# Fitting a nanobody to a tail assembly chaperone, one side chain at a time

The site on this tail assembly chaperone poses a mixed chemical problem. Its helices display aromatic and aliphatic side chains among polar and charged ones, while a neighbouring strand offers backbone hydrogen bonds. A binder has to cover the greasy parts without stranding polar groups away from water.

Target sequence: MSNLSAFLHPVTAHEEKEIVISDRFRDEAGNPVPFKIRALTQEENDALIKQSTRRVKVNGQPTEQLDSVDFSRRLVVAATVEPDFKNSELCQAYGVLDPLQVPGKMLFSGEYSKLLQAINDLSGFGGAEDEVKN

Starting nanobody: QVQLQESGGGLEQPGGSLRLSCATSGVTFDPIEIGWYRQAPGKQRELVATFLISNWKIYADFVEGRFTISRDNAKNTVYLQMNGLRPEDTAVYYCHAELGRFTGDDYEHYWGQGTQVTVSS

A model of the two together, with the target as the first chain:
């Protein structure tokens, strides 16, 4: 038997994670409700990069520059399973038409940063393994 | 004030390797983006590889697995390991950083002076 089965049925425990981003979101029993986040595939990541890349001029030089803010918004919306930021009732509650604006209106700056870091860590970009040793 | 200083460029043969370094200095170094762009003569400056959100790595399609971005936070230095060099990789390579908050409108962009990479044909 080849190892093909391992690639057909990867361990799914690394695809989603629950994390309490803030104590402000509580269920009926008063317990904090966690966010559910997921890892992105390379294909999804490439699509977000493409959607967030702009042609600009930097000191008169034509540049294809990644819009980091736009990328982070798209990443948060794409990688967050619960809450679903694309939900129309949620968008309505925060007074926006564009789901990309919901996280920034919902979350305090520290909460937003915590969510982004958790998404990054889940997708296997922990960084320590990629640091230059010596 | 934040400063970026590239080094490690030079002349190489096709298939060769170079390692670029970007030394950073400043009061606070916690960029939302830091990485590498390049510009060949007569061409648009383009992304090569970058770190977003501390650890999210992005590589341009043309890299094709040949380049690896890495960092040493203790030395405030970001590296680009360039393997399998081709003549089309000839360009000035620039370090770029963006500081600021994801939830604000005001982002500070910093560019180095560039380091020349030349791959002989």

All structures and binding effects here are computed, and none has been measured. Numbering runs sequentially along each chain rather than following an antibody scheme. Substitutions are always in the nanobody, and each variant is compared with the baseline, the best design so far.

## Ser54 to Asp

Changing Ser54 to Asp in CDR2 is predicted to weaken binding greatly. The serine only grazes target Gln117, yet the variant cannot be placed reliably on the target. A carboxylate may be costly to accommodate here.

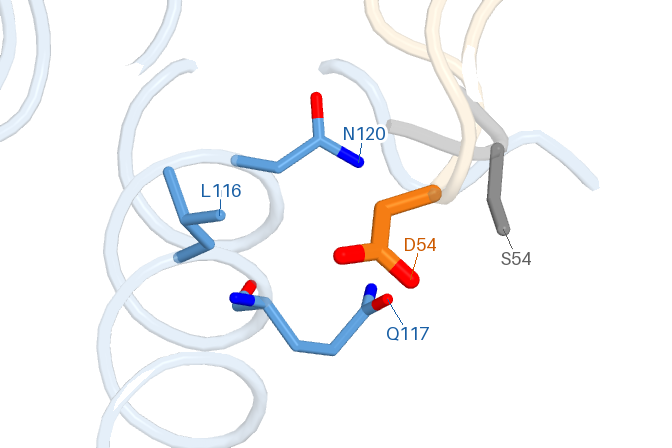
Ser54 to Asp, overlaid on the baseline pose near target Leu116, Gln117 and Asn120, with the old side chain gray, the new one orange and target residues blue. Here and below, any dashes link polar atoms that lie close in one sampled model; only those that persist from model to model count as bonds in the text.

## Tyr107 to Thr

Tyr107 to Thr, in CDR3, ranks higher and becomes the baseline. The tyrosine rests against target Val69, which threonine hardly reaches, while binder Phe102 gains contact with target Ser68. A smaller side chain may let the loop settle better.

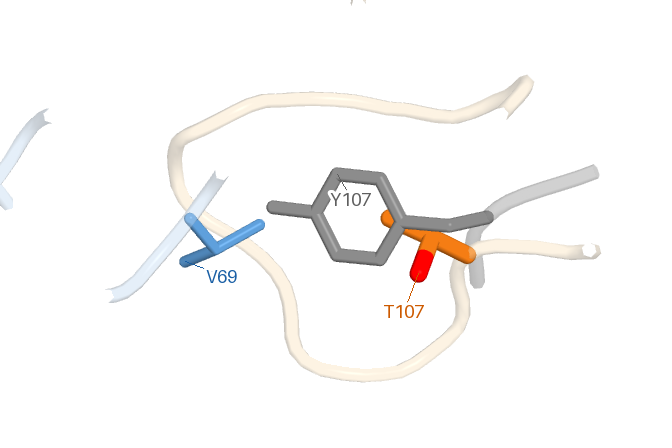
Tyr107 to Thr beside target Val69.

## His109 to Tyr

With His109 to Tyr, also in CDR3, predicted binding is reduced. Histidine lies against target Gln65, whereas tyrosine only brushes it. New hydrogen bonds form elsewhere, but binder Asp105 loses its salt bridge to target Arg73, which may outweigh them.

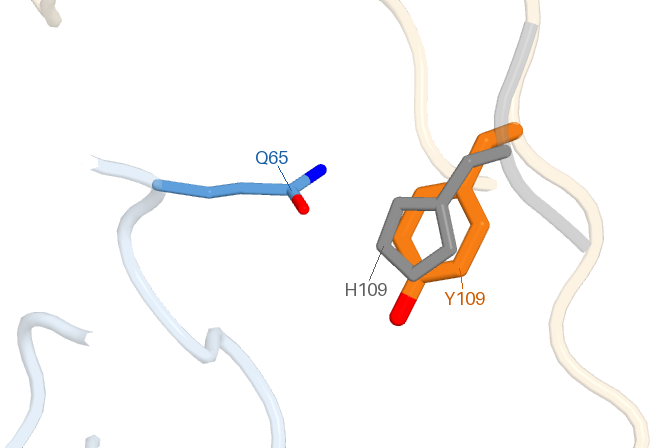
His109 to Tyr beside target Gln65.

## Glu33 to Gln, Leu52 to Ile, Phe102 to Tyr, Thr103 to Trp

Together, Glu33 to Gln, Leu52 to Ile, Phe102 to Tyr and Thr103 to Trp are predicted to strengthen binding, and all are carried forward. In CDR1, Gln33 trades a faint contact with target Ser68 for a hydrogen bond to the target's Leu66 backbone. Ile52 adds Leu66 to its target partners Ser68 and Phe71. Tyr102 keeps target Tyr112 and Leu116 but leaves Ser68 and Ser72, and Trp103 reaches target Ser109 as well as Tyr112. No single substitution can claim the gain.

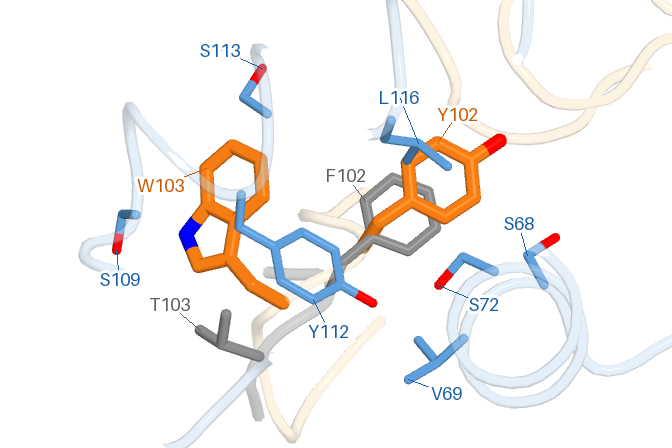
Phe102 to Tyr and Thr103 to Trp near target Ser109, Tyr112 and Leu116.

## Trp56 to Leu

Trp56 to Leu, in CDR2, is predicted to be neutral, so tryptophan stays. Contact shifts from target Ser123 to Phe71 and Phe125, suggesting that a smaller hydrophobic group can serve equally well.

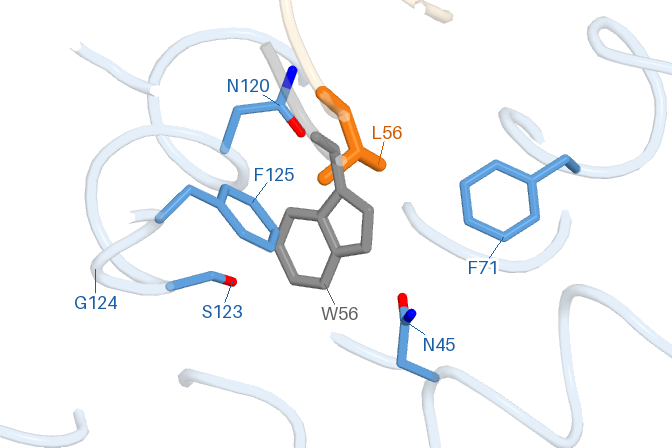
Trp56 to Leu near target Phe71, Ser123 and Phe125.

## Trp103 to Phe

Trp103 to Phe leaves predicted binding essentially unchanged and is not kept. Both side chains lie against target Ser109 and Tyr112, so the larger indole appears unnecessary.

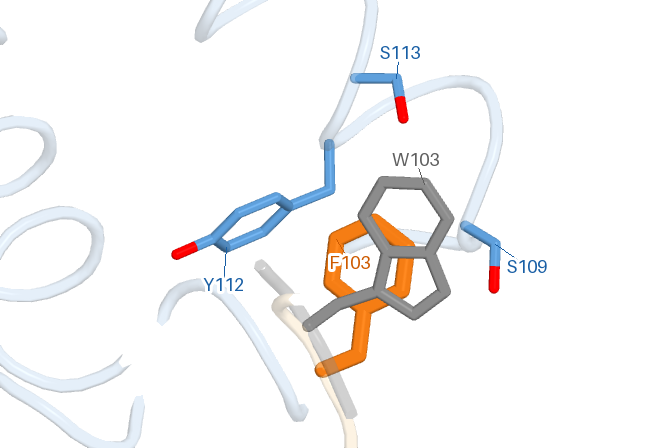
Trp103 to Phe beside target Ser109 and Tyr112.

## Ile52 to Tyr

Ile52 to Tyr scores below the baseline. Tyrosine keeps target Ser68 and Phe71 and hydrogen-bonds to the backbone at Ser68 and Ser72. However, it gives up target Leu66, and binder Ile53 loses Phe71. The new polar contacts apparently do not repay the lost hydrophobic fit.

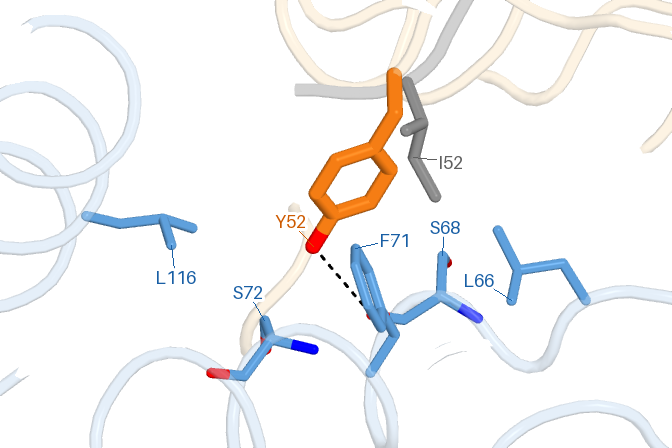
Ile52 to Tyr near target Leu66, Ser68, Phe71 and Ser72.

## Ile32 to Asp, Thr50 to Leu, Phe51 to Leu, Ile53 to Leu

Combining Ile32 to Asp, Thr50 to Leu, Phe51 to Leu and Ile53 to Leu is predicted to be strongly deleterious. In the baseline, Ile32 meets target Ser68, Thr50 skims Leu66, Phe51 meets Asp130, and Ile53 sits against Phe71 and Leu116. The variant yields no trustworthy complex, so the cause cannot be traced.

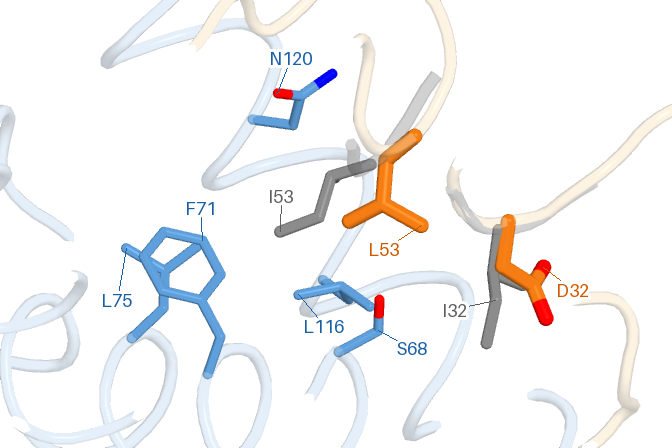
Ile53 to Leu and Ile32 to Asp, overlaid on the baseline pose near target Ser68, Phe71 and Leu116.

## Glu98 to Lys

Reversing a CDR3 charge with Glu98 to Lys ranks about level, and glutamate stays. Its hydrogen bond to target Ser68 gives way to glancing contacts with Ser68 and Val69, and binder Gln33 and Ile52 lose target Leu66. The contacts do not explain why these losses are tolerated.

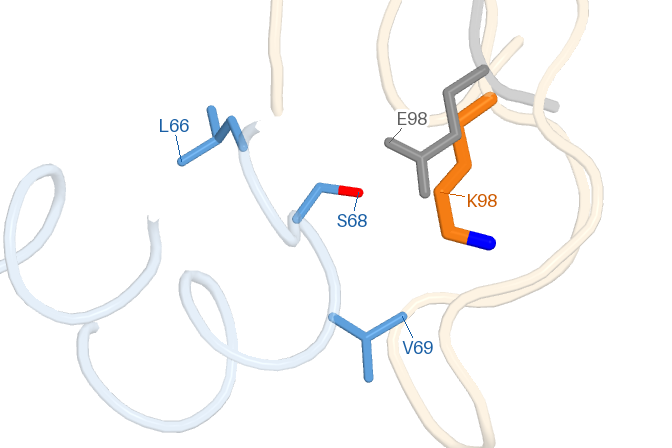
Glu98 to Lys near target Leu66, Ser68 and Val69.

## Gln33 to Ser, Ile53 to Asn, Lys57 to Asn, His109 to Ala

Predicted binding drops sharply with Gln33 to Ser, Ile53 to Asn, Lys57 to Asn and His109 to Ala. Ser33 hydrogen-bonds to target Ser68 instead of Leu66, and Asn53 swaps target Phe71 for a hydrogen bond to Ser72. Asn57 meets target Phe125 but forfeits the salt bridge to Asp130, while Ala109 loses target Gln65. Any of these losses could contribute.

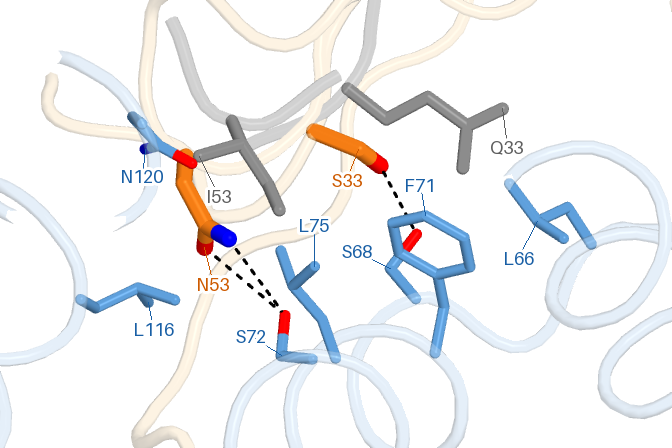
Ile53 to Asn and Gln33 to Ser near target Leu66, Ser68, Phe71 and Ser72.

## Ile52 to Leu, Ile53 to Leu, Ile58 to Met, Tyr102 to Phe

The set Ile52 to Leu, Ile53 to Leu, Ile58 to Met and Tyr102 to Phe ranks far lower. Each position keeps its target partners, including Ile49 for CDR2 residue 58, so the contacts offer no explanation. Side-chain shape may matter, since all three isoleucines lose their β-branching.

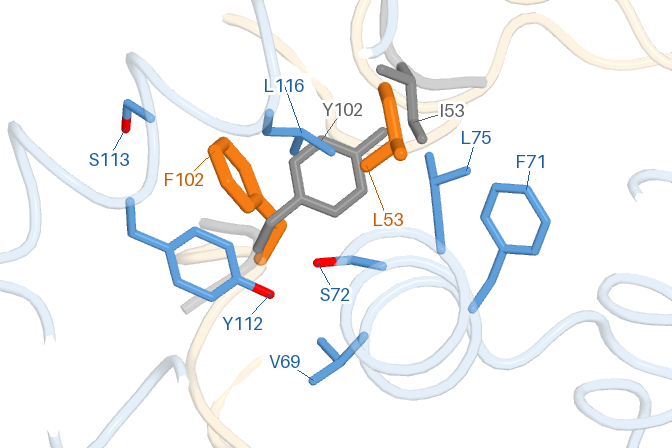
Tyr102 to Phe and Ile53 to Leu near target Phe71, Tyr112 and Leu116.

## Phe51 to Ser, Ile53 to Thr, Asn55 to Leu, Thr107 to His

A variant carrying Phe51 to Ser, Ile53 to Thr, Asn55 to Leu and Thr107 to His scores far below the baseline. Ser51 and Thr53 have no stable hold on the target. Leu55 shifts from target Gly127 to Asn120, and His107 leans on target Val69. Lost hydrophobic bulk in CDR2 is a plausible cause.

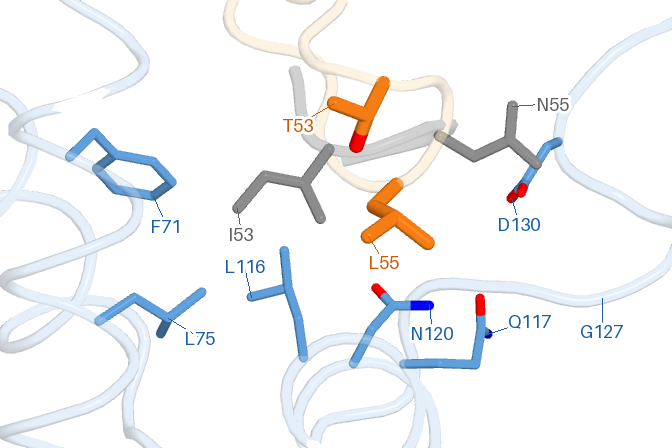
Asn55 to Leu and Ile53 to Thr near target Phe71, Leu116, Asn120 and Gly127.

## Ile52 to Thr, Ile53 to Val, Ile58 to Leu, Arg101 to Tyr

Ile52 to Thr, Ile53 to Val, Ile58 to Leu and Arg101 to Tyr are jointly predicted to weaken binding severely, and no dependable pose emerges. In the baseline, CDR3's Arg101 only skims target Val69, while the isoleucines cover target Ile49, Leu66, Phe71 and Leu116, making their replacement the likelier problem.

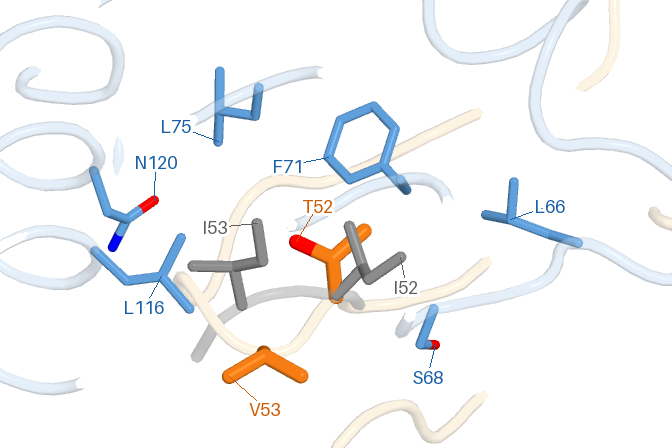
Ile53 to Val and Ile52 to Thr, overlaid on the baseline pose near target Leu66, Phe71 and Leu116.

## Phe51 to Leu, Asn55 to Val, Ile58 to Ser, Gly104 to Ser

With Phe51 to Leu, Asn55 to Val, Ile58 to Ser and Gly104 to Ser, predicted binding is greatly reduced. Leu51 loses target Asp130, and Val55 moves from target Gly127 to Asn120. Ser58 still meets target Ile49, and position 104 still grazes target Val69. Framework Tyr37 and Arg45 also lose their hydrogen bonds to the target strand's backbone, suggesting a wider disturbance.

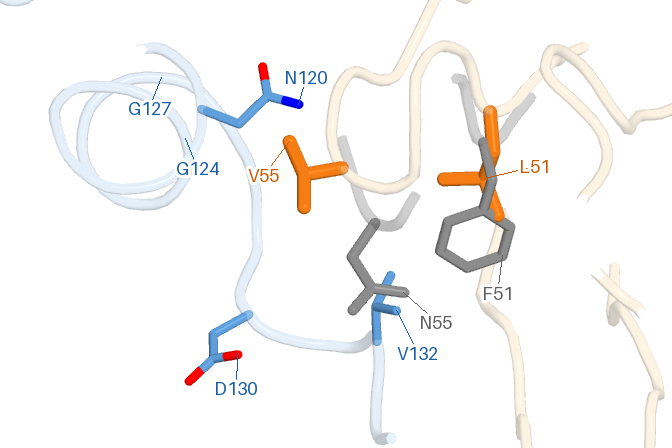
Asn55 to Val and Phe51 to Leu near target Asn120, Gly127 and Asp130.

## Ile52 to Val, Ile53 to Leu, Ile58 to Val, His109 to Asn

The combination of Ile52 to Val, Ile53 to Leu, Ile58 to Val and His109 to Asn ranks lower. Both valines retain their partners, Leu53 adds target Ser72 and a backbone hydrogen bond to Asn120, and Asn109 hydrogen-bonds to target Gln65. Framework Trp111 loses target Thr63, but the contacts give no clear reason for the decline.

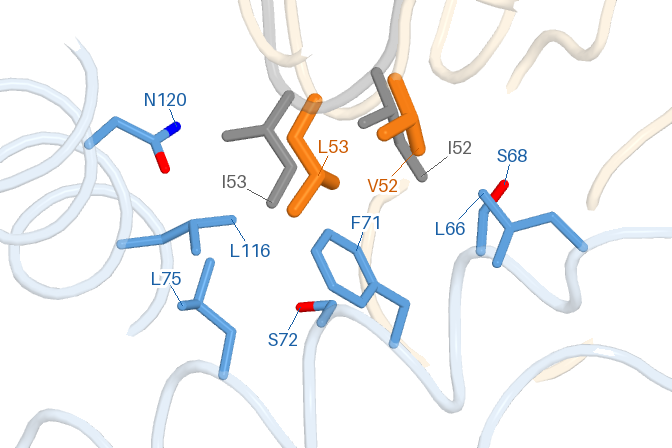
Ile53 to Leu and Ile52 to Val near target Leu66, Phe71, Ser72 and Asn120.

## Trp103 to Asp

Trp103 to Asp is predicted to be beneficial and joins the baseline. Aspartate keeps contact with target Ser109 and Tyr112 and adds a hydrogen bond to Ser109. Since phenylalanine merely matches tryptophan, this spot seems to reward a well-placed acceptor over aromatic bulk.

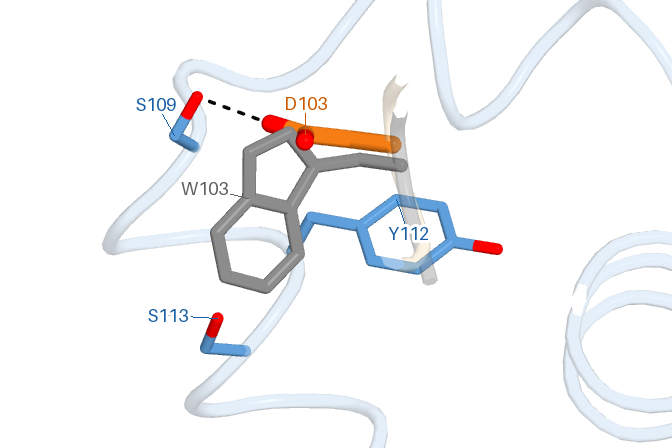
Trp103 to Asp beside target Ser109 and Tyr112.

## Thr107 to Arg

Thr107 to Arg is predicted to weaken binding. Arginine makes fuller contact with target Val69, and CDR2 gains contacts, but binder Glu98 loses its hydrogen bond to the target's Ser68 backbone and Tyr102 leaves target Ser72. As with tyrosine, bulk here may unsettle CDR3.

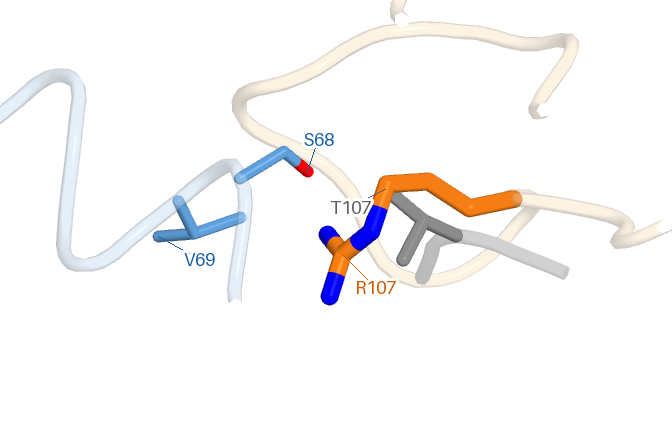
Thr107 to Arg near target Ser68 and Val69.

## Ile53 to Gly, Asn55 to Thr, Asp103 to Ser, His109 to Asn

Together, Ile53 to Gly, Asn55 to Thr, Asp103 to Ser and His109 to Asn score far below the baseline. Gly53 abandons target Phe71, Leu116 and Asn120, and Ser103 loses the hydrogen bond to target Ser109. Thr55 gains one to target Asn120 and Asn109 retains one to target Gln65, apparently too little to compensate.

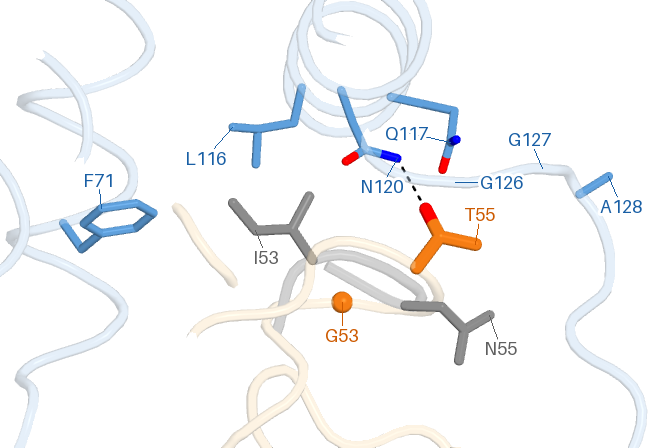
Asn55 to Thr and Ile53 to Gly near target Phe71, Leu116 and Asn120.

## The resulting design

The best design carries Glu33 to Gln, Leu52 to Ile, Phe102 to Tyr, Thr103 to Asp and Tyr107 to Thr. It ranks far above the start, and its modelled interface is moderately confident.

Final nanobody: QVQLQESGGGLEQPGGSLRLSCATSGVTFDPIQIGWYRQAPGKQRELVATFIISNWKIYADFVEGRFTISRDNAKNTVYLQMNGLRPEDTAVYYCHAELGRYDGDDTEHYWGQGTQVTVSS

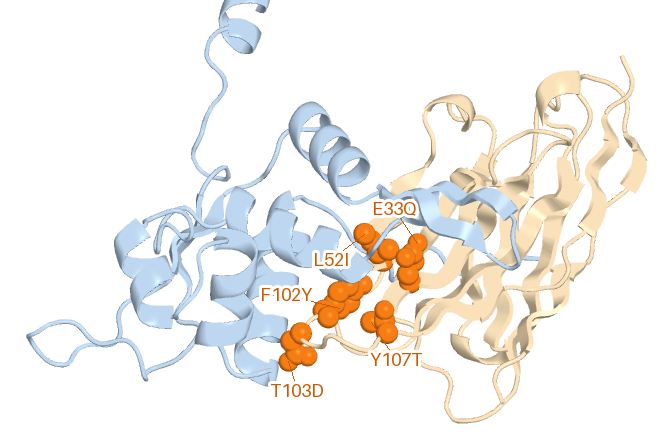
The final complex, with the target pale blue, the binder pale orange and side chains that differ from the start shown as orange spheres.

## What this target wants

The predictions favor a hydrophobic CDR2, with binder Ile52 and Ile53 against target Phe71, Ile53 also against Leu116, and Ile58 against Ile49. Every variant replacing Ile53 or Ile58 ranks lower, although neither is changed alone. Position 56 accepts tryptophan or leucine.

Around that core, the favored design uses polar partners: binder Gln33 for the target's Leu66 backbone, Asp103 for Ser109 and His109 for Gln65. Binder Lys57 and Asp105 form salt bridges to target Asp130 and Arg73. Tyr102 covers target Leu116, while framework Tyr37 and Arg45 secure the target strand.

The predictions argue against aspartate at binder position 54, tyrosine at 52 or 109, and bulky side chains at 107, where a small threonine does best despite hardly meeting the target.